# Minibinder variants against integration host factor subunit beta

The target is the beta subunit of integration host factor, a bacterial DNA-bending protein.

Target sequence: MNKTELIEKLAKENVITRRESEKVINIVIDTIQKALKKREDVKISGFGRWFVNHRKGRVVKNPQTGEKITIHSFYIPTFRPAKQLKNILRSS

Starting 94-residue minibinder: SKEDKKALSFLLAIGLIPTLQDHAILLAYADSPEERREVESEIDEAMDWMELADLSIDTLREGLRKVSEMEKVGDPEAVARMKRLFERLIERKQ

Folding the sequences together gives this model.
């Protein structure tokens, strides 16, 4: 299933237009992305959690050349699914 | 249902594929054995989720393309493992 198929499935099952379904899906995705840019966690109980990991900057040596490399601090978004979803994915 | 499983799988992939991409970079710049093990554990968990998911060929090909983009900046071994995962999942769908 791709994004287009998900939009169509949502529209059909909820008796809304494809355009309305697309707006809902895009709003949810955009809202999560905006929260992560602000370094806020997003938790949807029973589905999963997005959170932002901070990695502190440091100076390391390239072991092959001996050159010092500066790694700047950065924030890494991480998604972790809720463990109970494994039961859904394993059942057929 | 099978369609609900496919919809859930796609929604999980929206989060998991970028997580794999970003962690390939994290692993390349890990500065201790402890940090390396932590990042590898997060990669392994994300890959296990991808193995359980029921993803379309289109989604799997997009995932392969996205992890392959990390070849120049990510940890080479991690990127290779991620590519092999997507290649295996694509073969399973064919």
């Amino acid at each position: 299933m791709n994004k287009t198929e998900l939009i169509e499935k949502l529209a059909k099952e909820n008796v809304i237009t494809r355009r309305e379904s697309e707006k809902v899906i895009n709003i949810v995705i955009d809202t999560i992305q905006k929260a992560l840019k602000k370094r806020e966690d997003v938790k949807i109980s029973g589905f999963g959690r997005w959170f932002v990991n901070h990695r502190k900057g440091r100076v390391v040596k390239n072991p092959q050349t001996g050159e010092k490399i500066t790694i700047h601090s950065f924030y890494i978004p991480t998604f972790r699914p809720a463990k109970q979803l494994k039961n859904i994915l394993r059942s057929s | 249902s099978k369609e609900d499983k496919k919809a859930l799988s796609f929604l999980l992939a929206i989060g998991l594929i970028p997580t794999l991409q970003d962690h390939a970079i994290l692993l390349a710049y890990a500065d201790s054995p402890e940090e390396r093990r932590e990042v590898e554990s997060e990669i392994d968990e994300a890959m296990d989720w991808m193995e359980l998911a029921d993803l379309s060929i289109d989604t799997l090909r997009e995932g392969l393309r996205k992890v392959s983009e990390m070849e120049k900046v990510g940890d080479p071994e991690a990127v290779a493992r991620m590519k092999r995962l997507f290649e295996r999942l694509i073969e399973r769908k064919q």

The site spans the target's N-terminus and first helix (M1, L6, K9), its strands (F47, R55, R58, F74 to P81) and its C-terminal helix (L85 to L89). All structures and outcomes here come from computation, not measurement. Each variant is made from and compared with the reference, the best design so far.

## 1. D22->N

Binder D22, in helix 1, rests against target I76. Given D22->N, the model would expect improved binding. Asparagine keeps that contact and hydrogen-bonds to the backbone of target P77, plausibly because its amide supplies a donor that aspartate lacks. This variant becomes the reference.

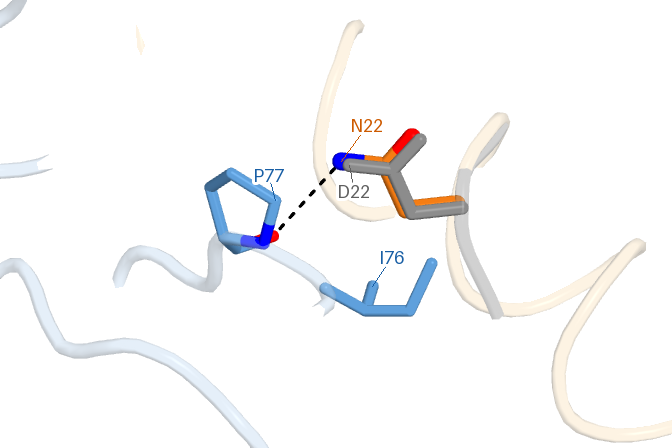
D22->N beside target I76 and P77, with the old side chain gray, the new one orange and target residues blue. Each close-up shows one of several predicted models, with close polar atoms joined by dashes; the text goes by what most predictions agree on, which may be fewer bonds.

## 2. W49->L

Binder W49, in helix 2, covers target P81, A82, K83, L85, K86 and L89. Against the reference, W49->L likely loses heavily on binding. No reliable bound arrangement emerges, suggesting that leucine is too small to replace the broad indole ring.

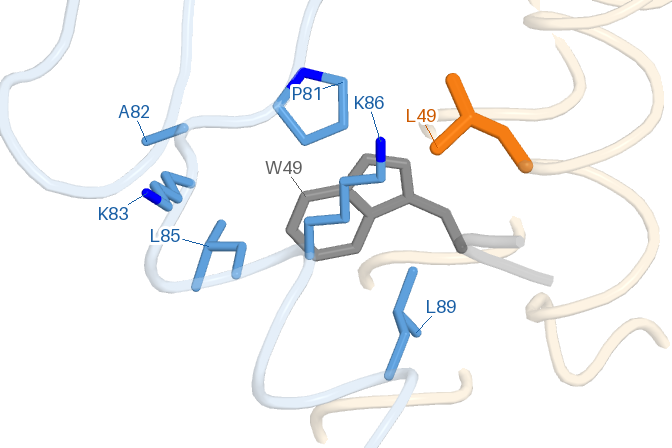
W49->L with target P81, A82, K83, L85, K86 and L89.

## 3. Y29->P

Binder Y29, late in helix 1, contacts target I71 and makes a backbone hydrogen bond to target R58. Upon Y29->P, the complex is predicted to form far less readily. Proline keeps the bond and lies against R58 instead of I71, while binder T59 loses its hydrogen bond to target M1. Lost aromatic surface or helix distortion may be responsible.

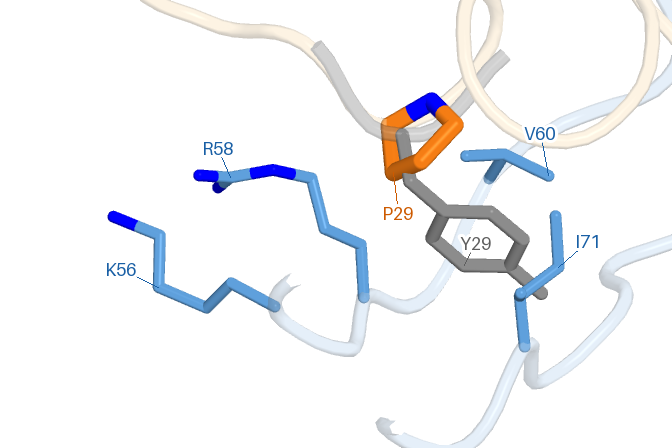
Y29->P near target K56, R58, V60 and I71, with the old binder overlaid on the new pose.

## 4. A53->L

Binder A53, in a loop, only grazes target L89. A53->L probably makes no real difference to predicted binding. Leucine packs against L89 and binder L12 reaches target L85, but binder S56 loses its hydrogen bond to target M1, so the changes may cancel. The reference stands.

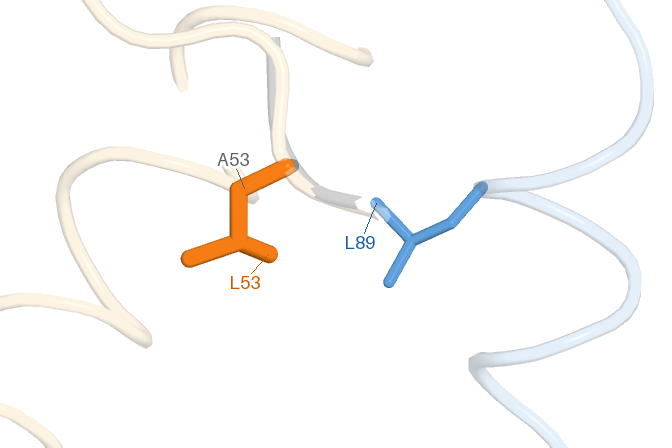
A53->L beside target L89.

## 5. E3->S

Binder E3, early in helix 1, makes marginal contact with target M1 and K9. The E3->S replacement boosts predicted affinity. Serine hydrogen-bonds to K9, so a short hydroxyl side chain seems better placed here than a long, flexible acid. The replacement is carried forward.

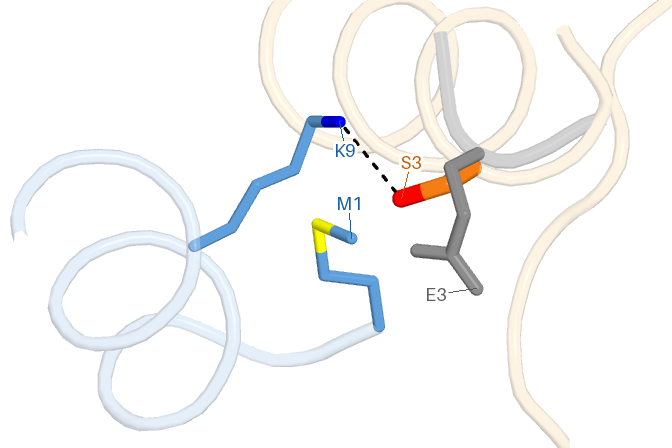
E3->S with target M1 and K9.

## 6. F10->L/W49->I

Binder F10, in helix 1, touches target N2, K3 and L6, while binder W49 spans the target from P81 to L89. The binder bearing F10->L/W49->I is expected to stick far worse than the reference. Leucine trades K3 for M1, and isoleucine misses A82 and K83, despite a new salt bridge from binder D48 to target K86. Variant 2 makes tryptophan loss a likely cause, though leucine may contribute.

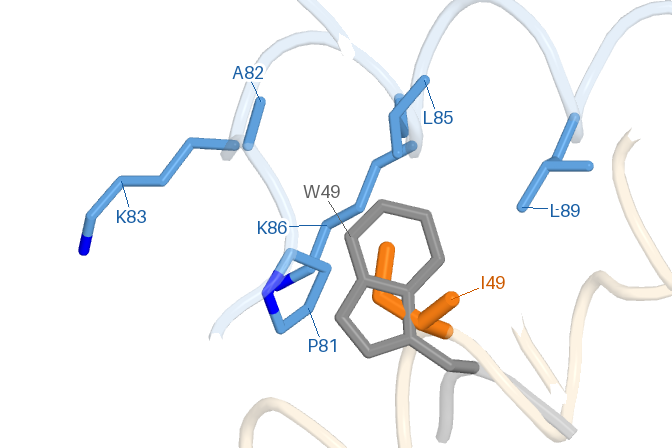
W49->I with target P81, A82, K83, L85, K86 and L89.

## 7. S56->P/D58->S

Binder loop residue S56 touches target M1 and hydrogen-bonds to its backbone; binder D58, in helix 3, brushes target N2. Given S56->P/D58->S, the model would expect diminished binding. Proline still touches M1, and serine makes no lasting contact. The hydrogen bonds to M1 from binder positions 56 and 59 disappear, which may explain the decline, although neither replacement is isolated.

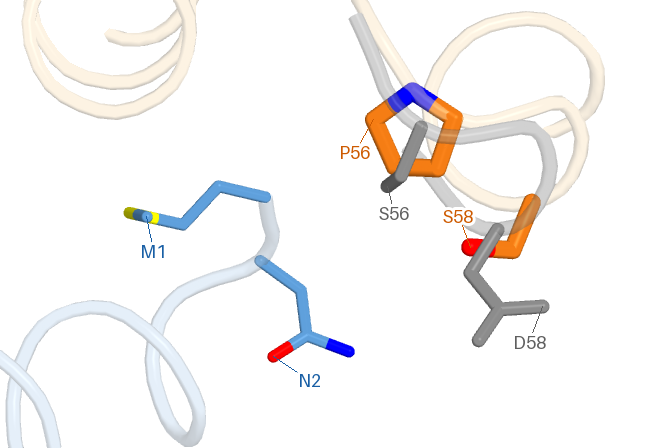
S56->P/D58->S near target M1 and N2.

## 8. L12->F

Binder L12, in helix 1, sits against target F47, F79 and P81. Against the reference, L12->F likely loses on binding by a wide margin. Phenylalanine keeps these contacts and adds target L85 and L89, while binder E45 gains a salt bridge to target R80. These gains leave the decline unexplained, though the ring may crowd the site.

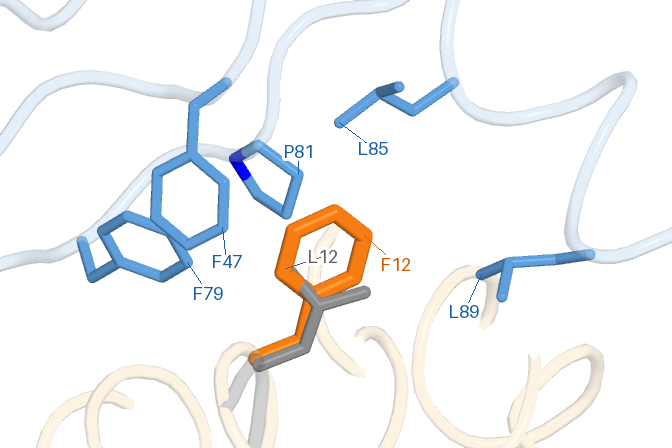
L12->F among target F47, F79, P81, L85 and L89.

## 9. A7->Q

Binder A7, in helix 1, lies against target M1 and K9. Upon A7->Q, the modelled complex forms less readily. Glutamine adds contact with target L6 and a hydrogen bond to K9, but binder D4 loses its salt bridge to K9 and binder K6 leaves M1. The longer side chain appears to disrupt its neighbors' interactions.

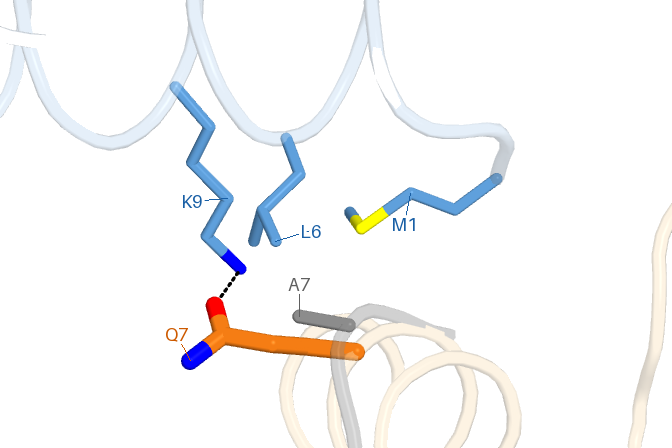
A7->Q with target M1, L6 and K9.

## 10. D31->N

Binder loop residue D31 forms a salt bridge with target R58. D31->N probably leaves predicted binding about the same. Asparagine stays against R58 and hydrogen-bonds to it, suggesting that a neutral polar partner suffices. The reference keeps aspartate.

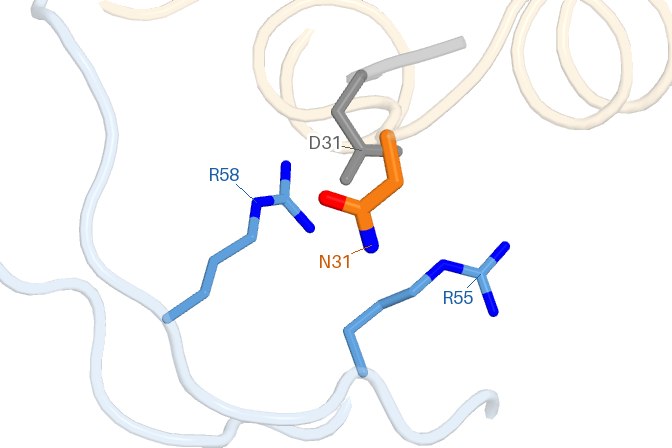
D31->N near target R55 and R58.

## 11. D4->V

Binder D4, in helix 1, forms a salt bridge with target K9, close to the like-charged target E13. The D4->V replacement severely compromises predicted affinity. Valine merely skims target I88, and binder A7 loses contact with K9. The salt bridge apparently outweighs any repulsion from E13.

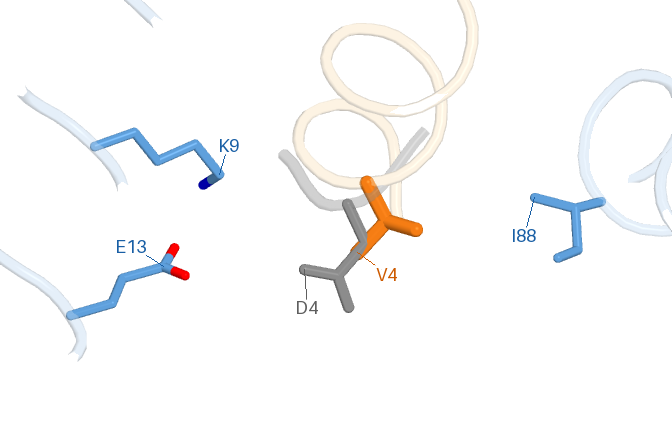
D4->V with target K9, E13 and I88.

## 12. L8->F

Binder L8, in helix 1, nestles among target F47, L85, I88 and L89. The binder bearing L8->F is predicted to stick worse than the reference. Phenylalanine loses L89, while binder L12 picks up L85 and L89. The rigid ring may fit this hydrophobic patch less well than leucine.

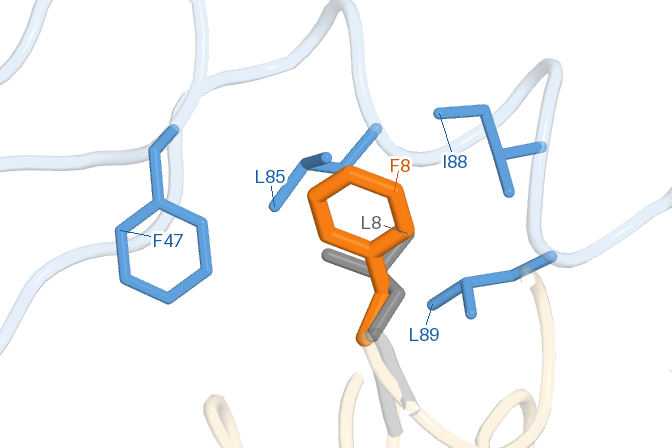
L8->F among target F47, L85, I88 and L89.

## 13. L12->T/A30->Q

Binder L12 contacts target F47, F79 and P81, whereas binder loop residue A30 has no persistent partner. Given L12->T/A30->Q, the model would expect weaker binding. Threonine loses P81, glutamine hardly reaches target R58, and binder L8 leaves target L89. Small, polar threonine may underfill the site, but its effect cannot be separated from glutamine's.

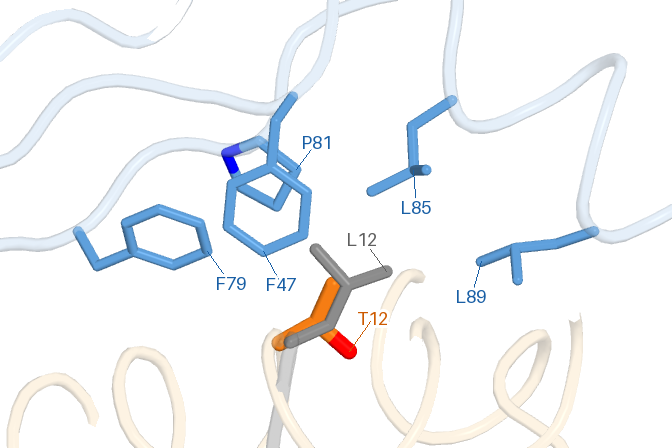
L12->T with target F47, F79, P81, L85 and L89.

## 14. A7->W

Binder A7 borders target M1 and K9. Against the reference, A7->W likely loses badly on binding. Tryptophan adds target L6, but binder D4 again parts from K9 and binder K6 from M1; binder D58 also approaches the like-charged target E5. Together with glutamine, this suggests that there is little room here.

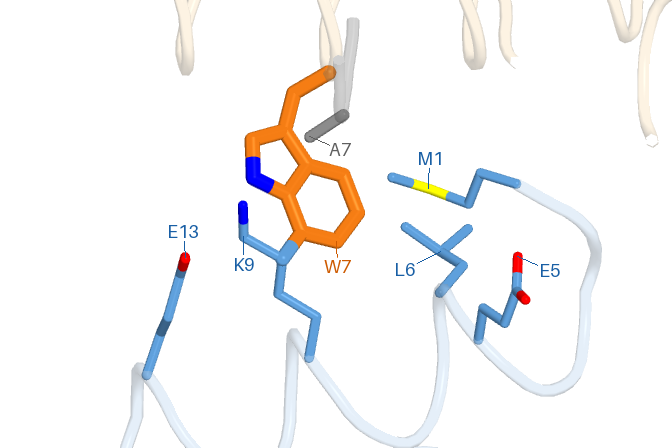
A7->W near target M1, E5, L6, K9 and E13.

## 15. F10->Y/V39->G

Binder F10 lies on target N2, K3 and L6; binder V39, in helix 2, has no regular target contact. Upon F10->Y/V39->G, the complex is predicted to form more readily. Tyrosine keeps the same partners and glycine gains none, while binder N22 leaves target I76 and binder L26 leaves target F74. The contacts do not explain the gain, and neither replacement can be credited alone. Both enter the reference.

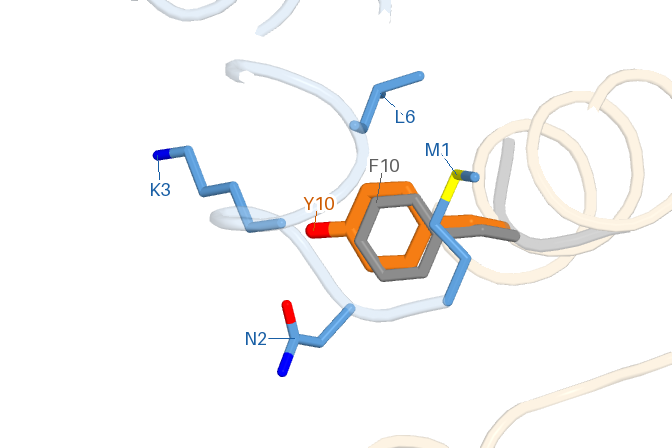
F10->Y with target M1, N2, K3 and L6.

## 16. Y10->E

Binder Y10 covers target N2, K3 and L6. Y10->E probably impairs predicted binding greatly. Glutamate touches target M1 and N2 and hydrogen-bonds to the M1 backbone, but abandons K3 and L6. A polar bond seems a poor substitute for the ring's packing.

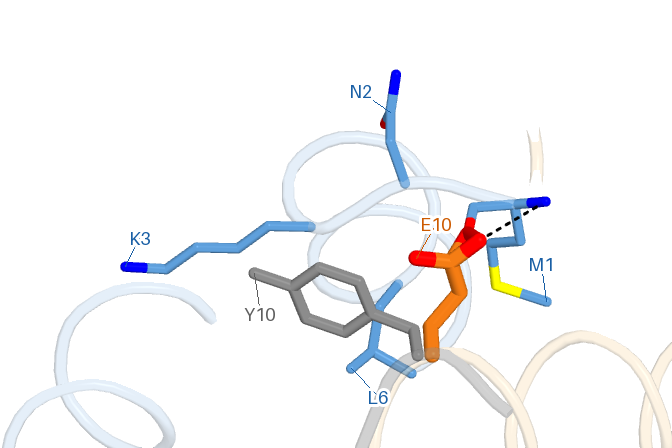
Y10->E with target M1, N2, K3 and L6.

## 17. L12->F

In the updated reference, binder L12 still meets target F47, F79 and P81. The L12->F replacement compromises predicted affinity, by a smaller margin than before. Phenylalanine again adds target L85 and L89, and binder L52 reaches target R90. The repeated decline suggests that shape matters more here than added contact.

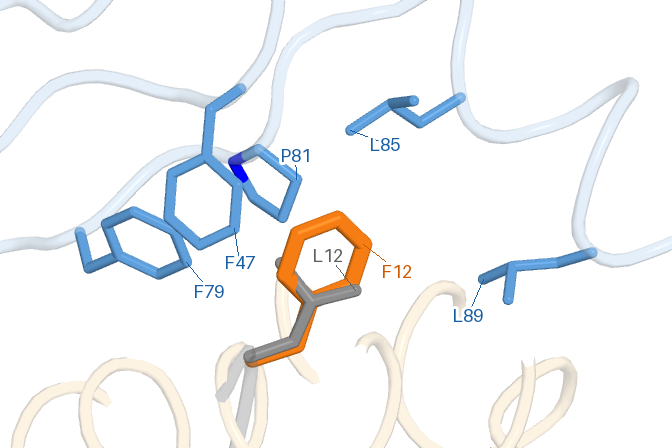
L12->F with target F47, F79, P81, L85 and L89.

## 18. K6->E/L26->K

In helix 1, binder K6 touches target M1, and binder L26 touches target R55 and I76. The binder bearing K6->E/L26->K is expected to stick about as well as the reference. Glutamate retains M1, lysine retains only I76, and binder H23 swaps packing on target T78 for a hydrogen bond. Both positions may be tolerant, or their effects may offset. Neither replacement is kept.

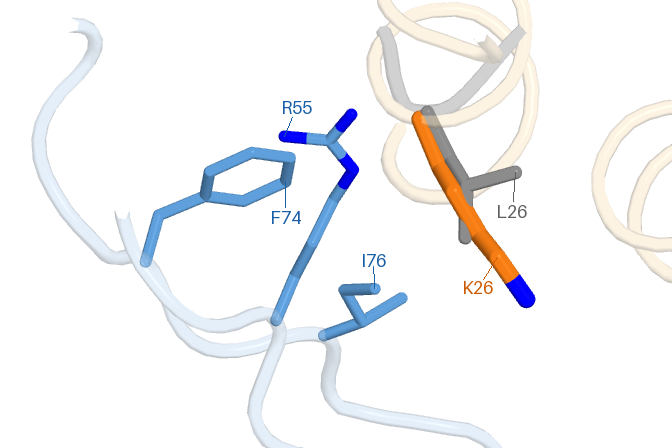
L26->K near target R55, F74 and I76.

## Final design and interface preferences

The best design is variant 15, carrying E3->S/F10->Y/D22->N/V39->G. Its interface is confidently modelled, and its predicted binding is far better than that of the starting design.

Final sequence: SKSDKKALSYLLAIGLIPTLQNHAILLAYADSPEERREGESEIDEAMDWMELADLSIDTLREGLRKVSEMEKVGDPEAVARMKRLFERLIERKQ

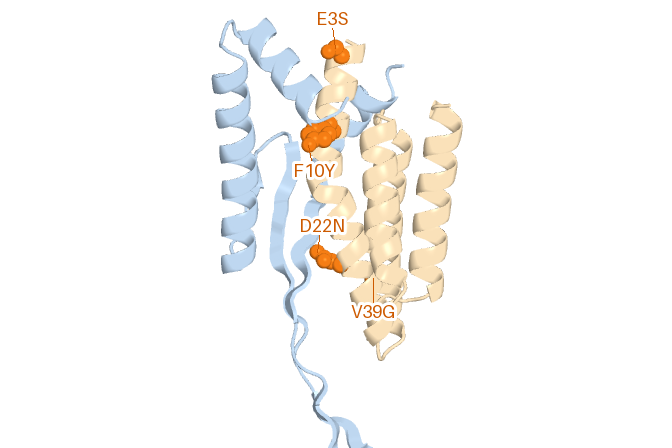
The final complex, with the target pale blue, the binder pale orange and side chains that differ from the start as orange spheres.

The predictions favor a closely fitted hydrophobic center: tryptophan at binder position 49 over target P81 to L89, and leucines at 8 and 12 around target F47. Binder L11, L16 and L52 also pack here but are untested. Near the target's N-terminus, they favor an aromatic ring at binder position 10, alanine at 7, and serine at 3 and aspartate at 4 to engage target K9. Along the strands, they favor asparagine at binder position 22 for the target P77 backbone and tyrosine at 29, with either aspartate or asparagine at 31 for target R58.

They disfavor shrinking binder W49, enlarging A7, L8 or L12, removing the acid at 4, placing an acid at 10, and proline at 29 or, less certainly, at 56. Against this target, added contacts often fail to improve predicted binding, especially when they displace existing ones.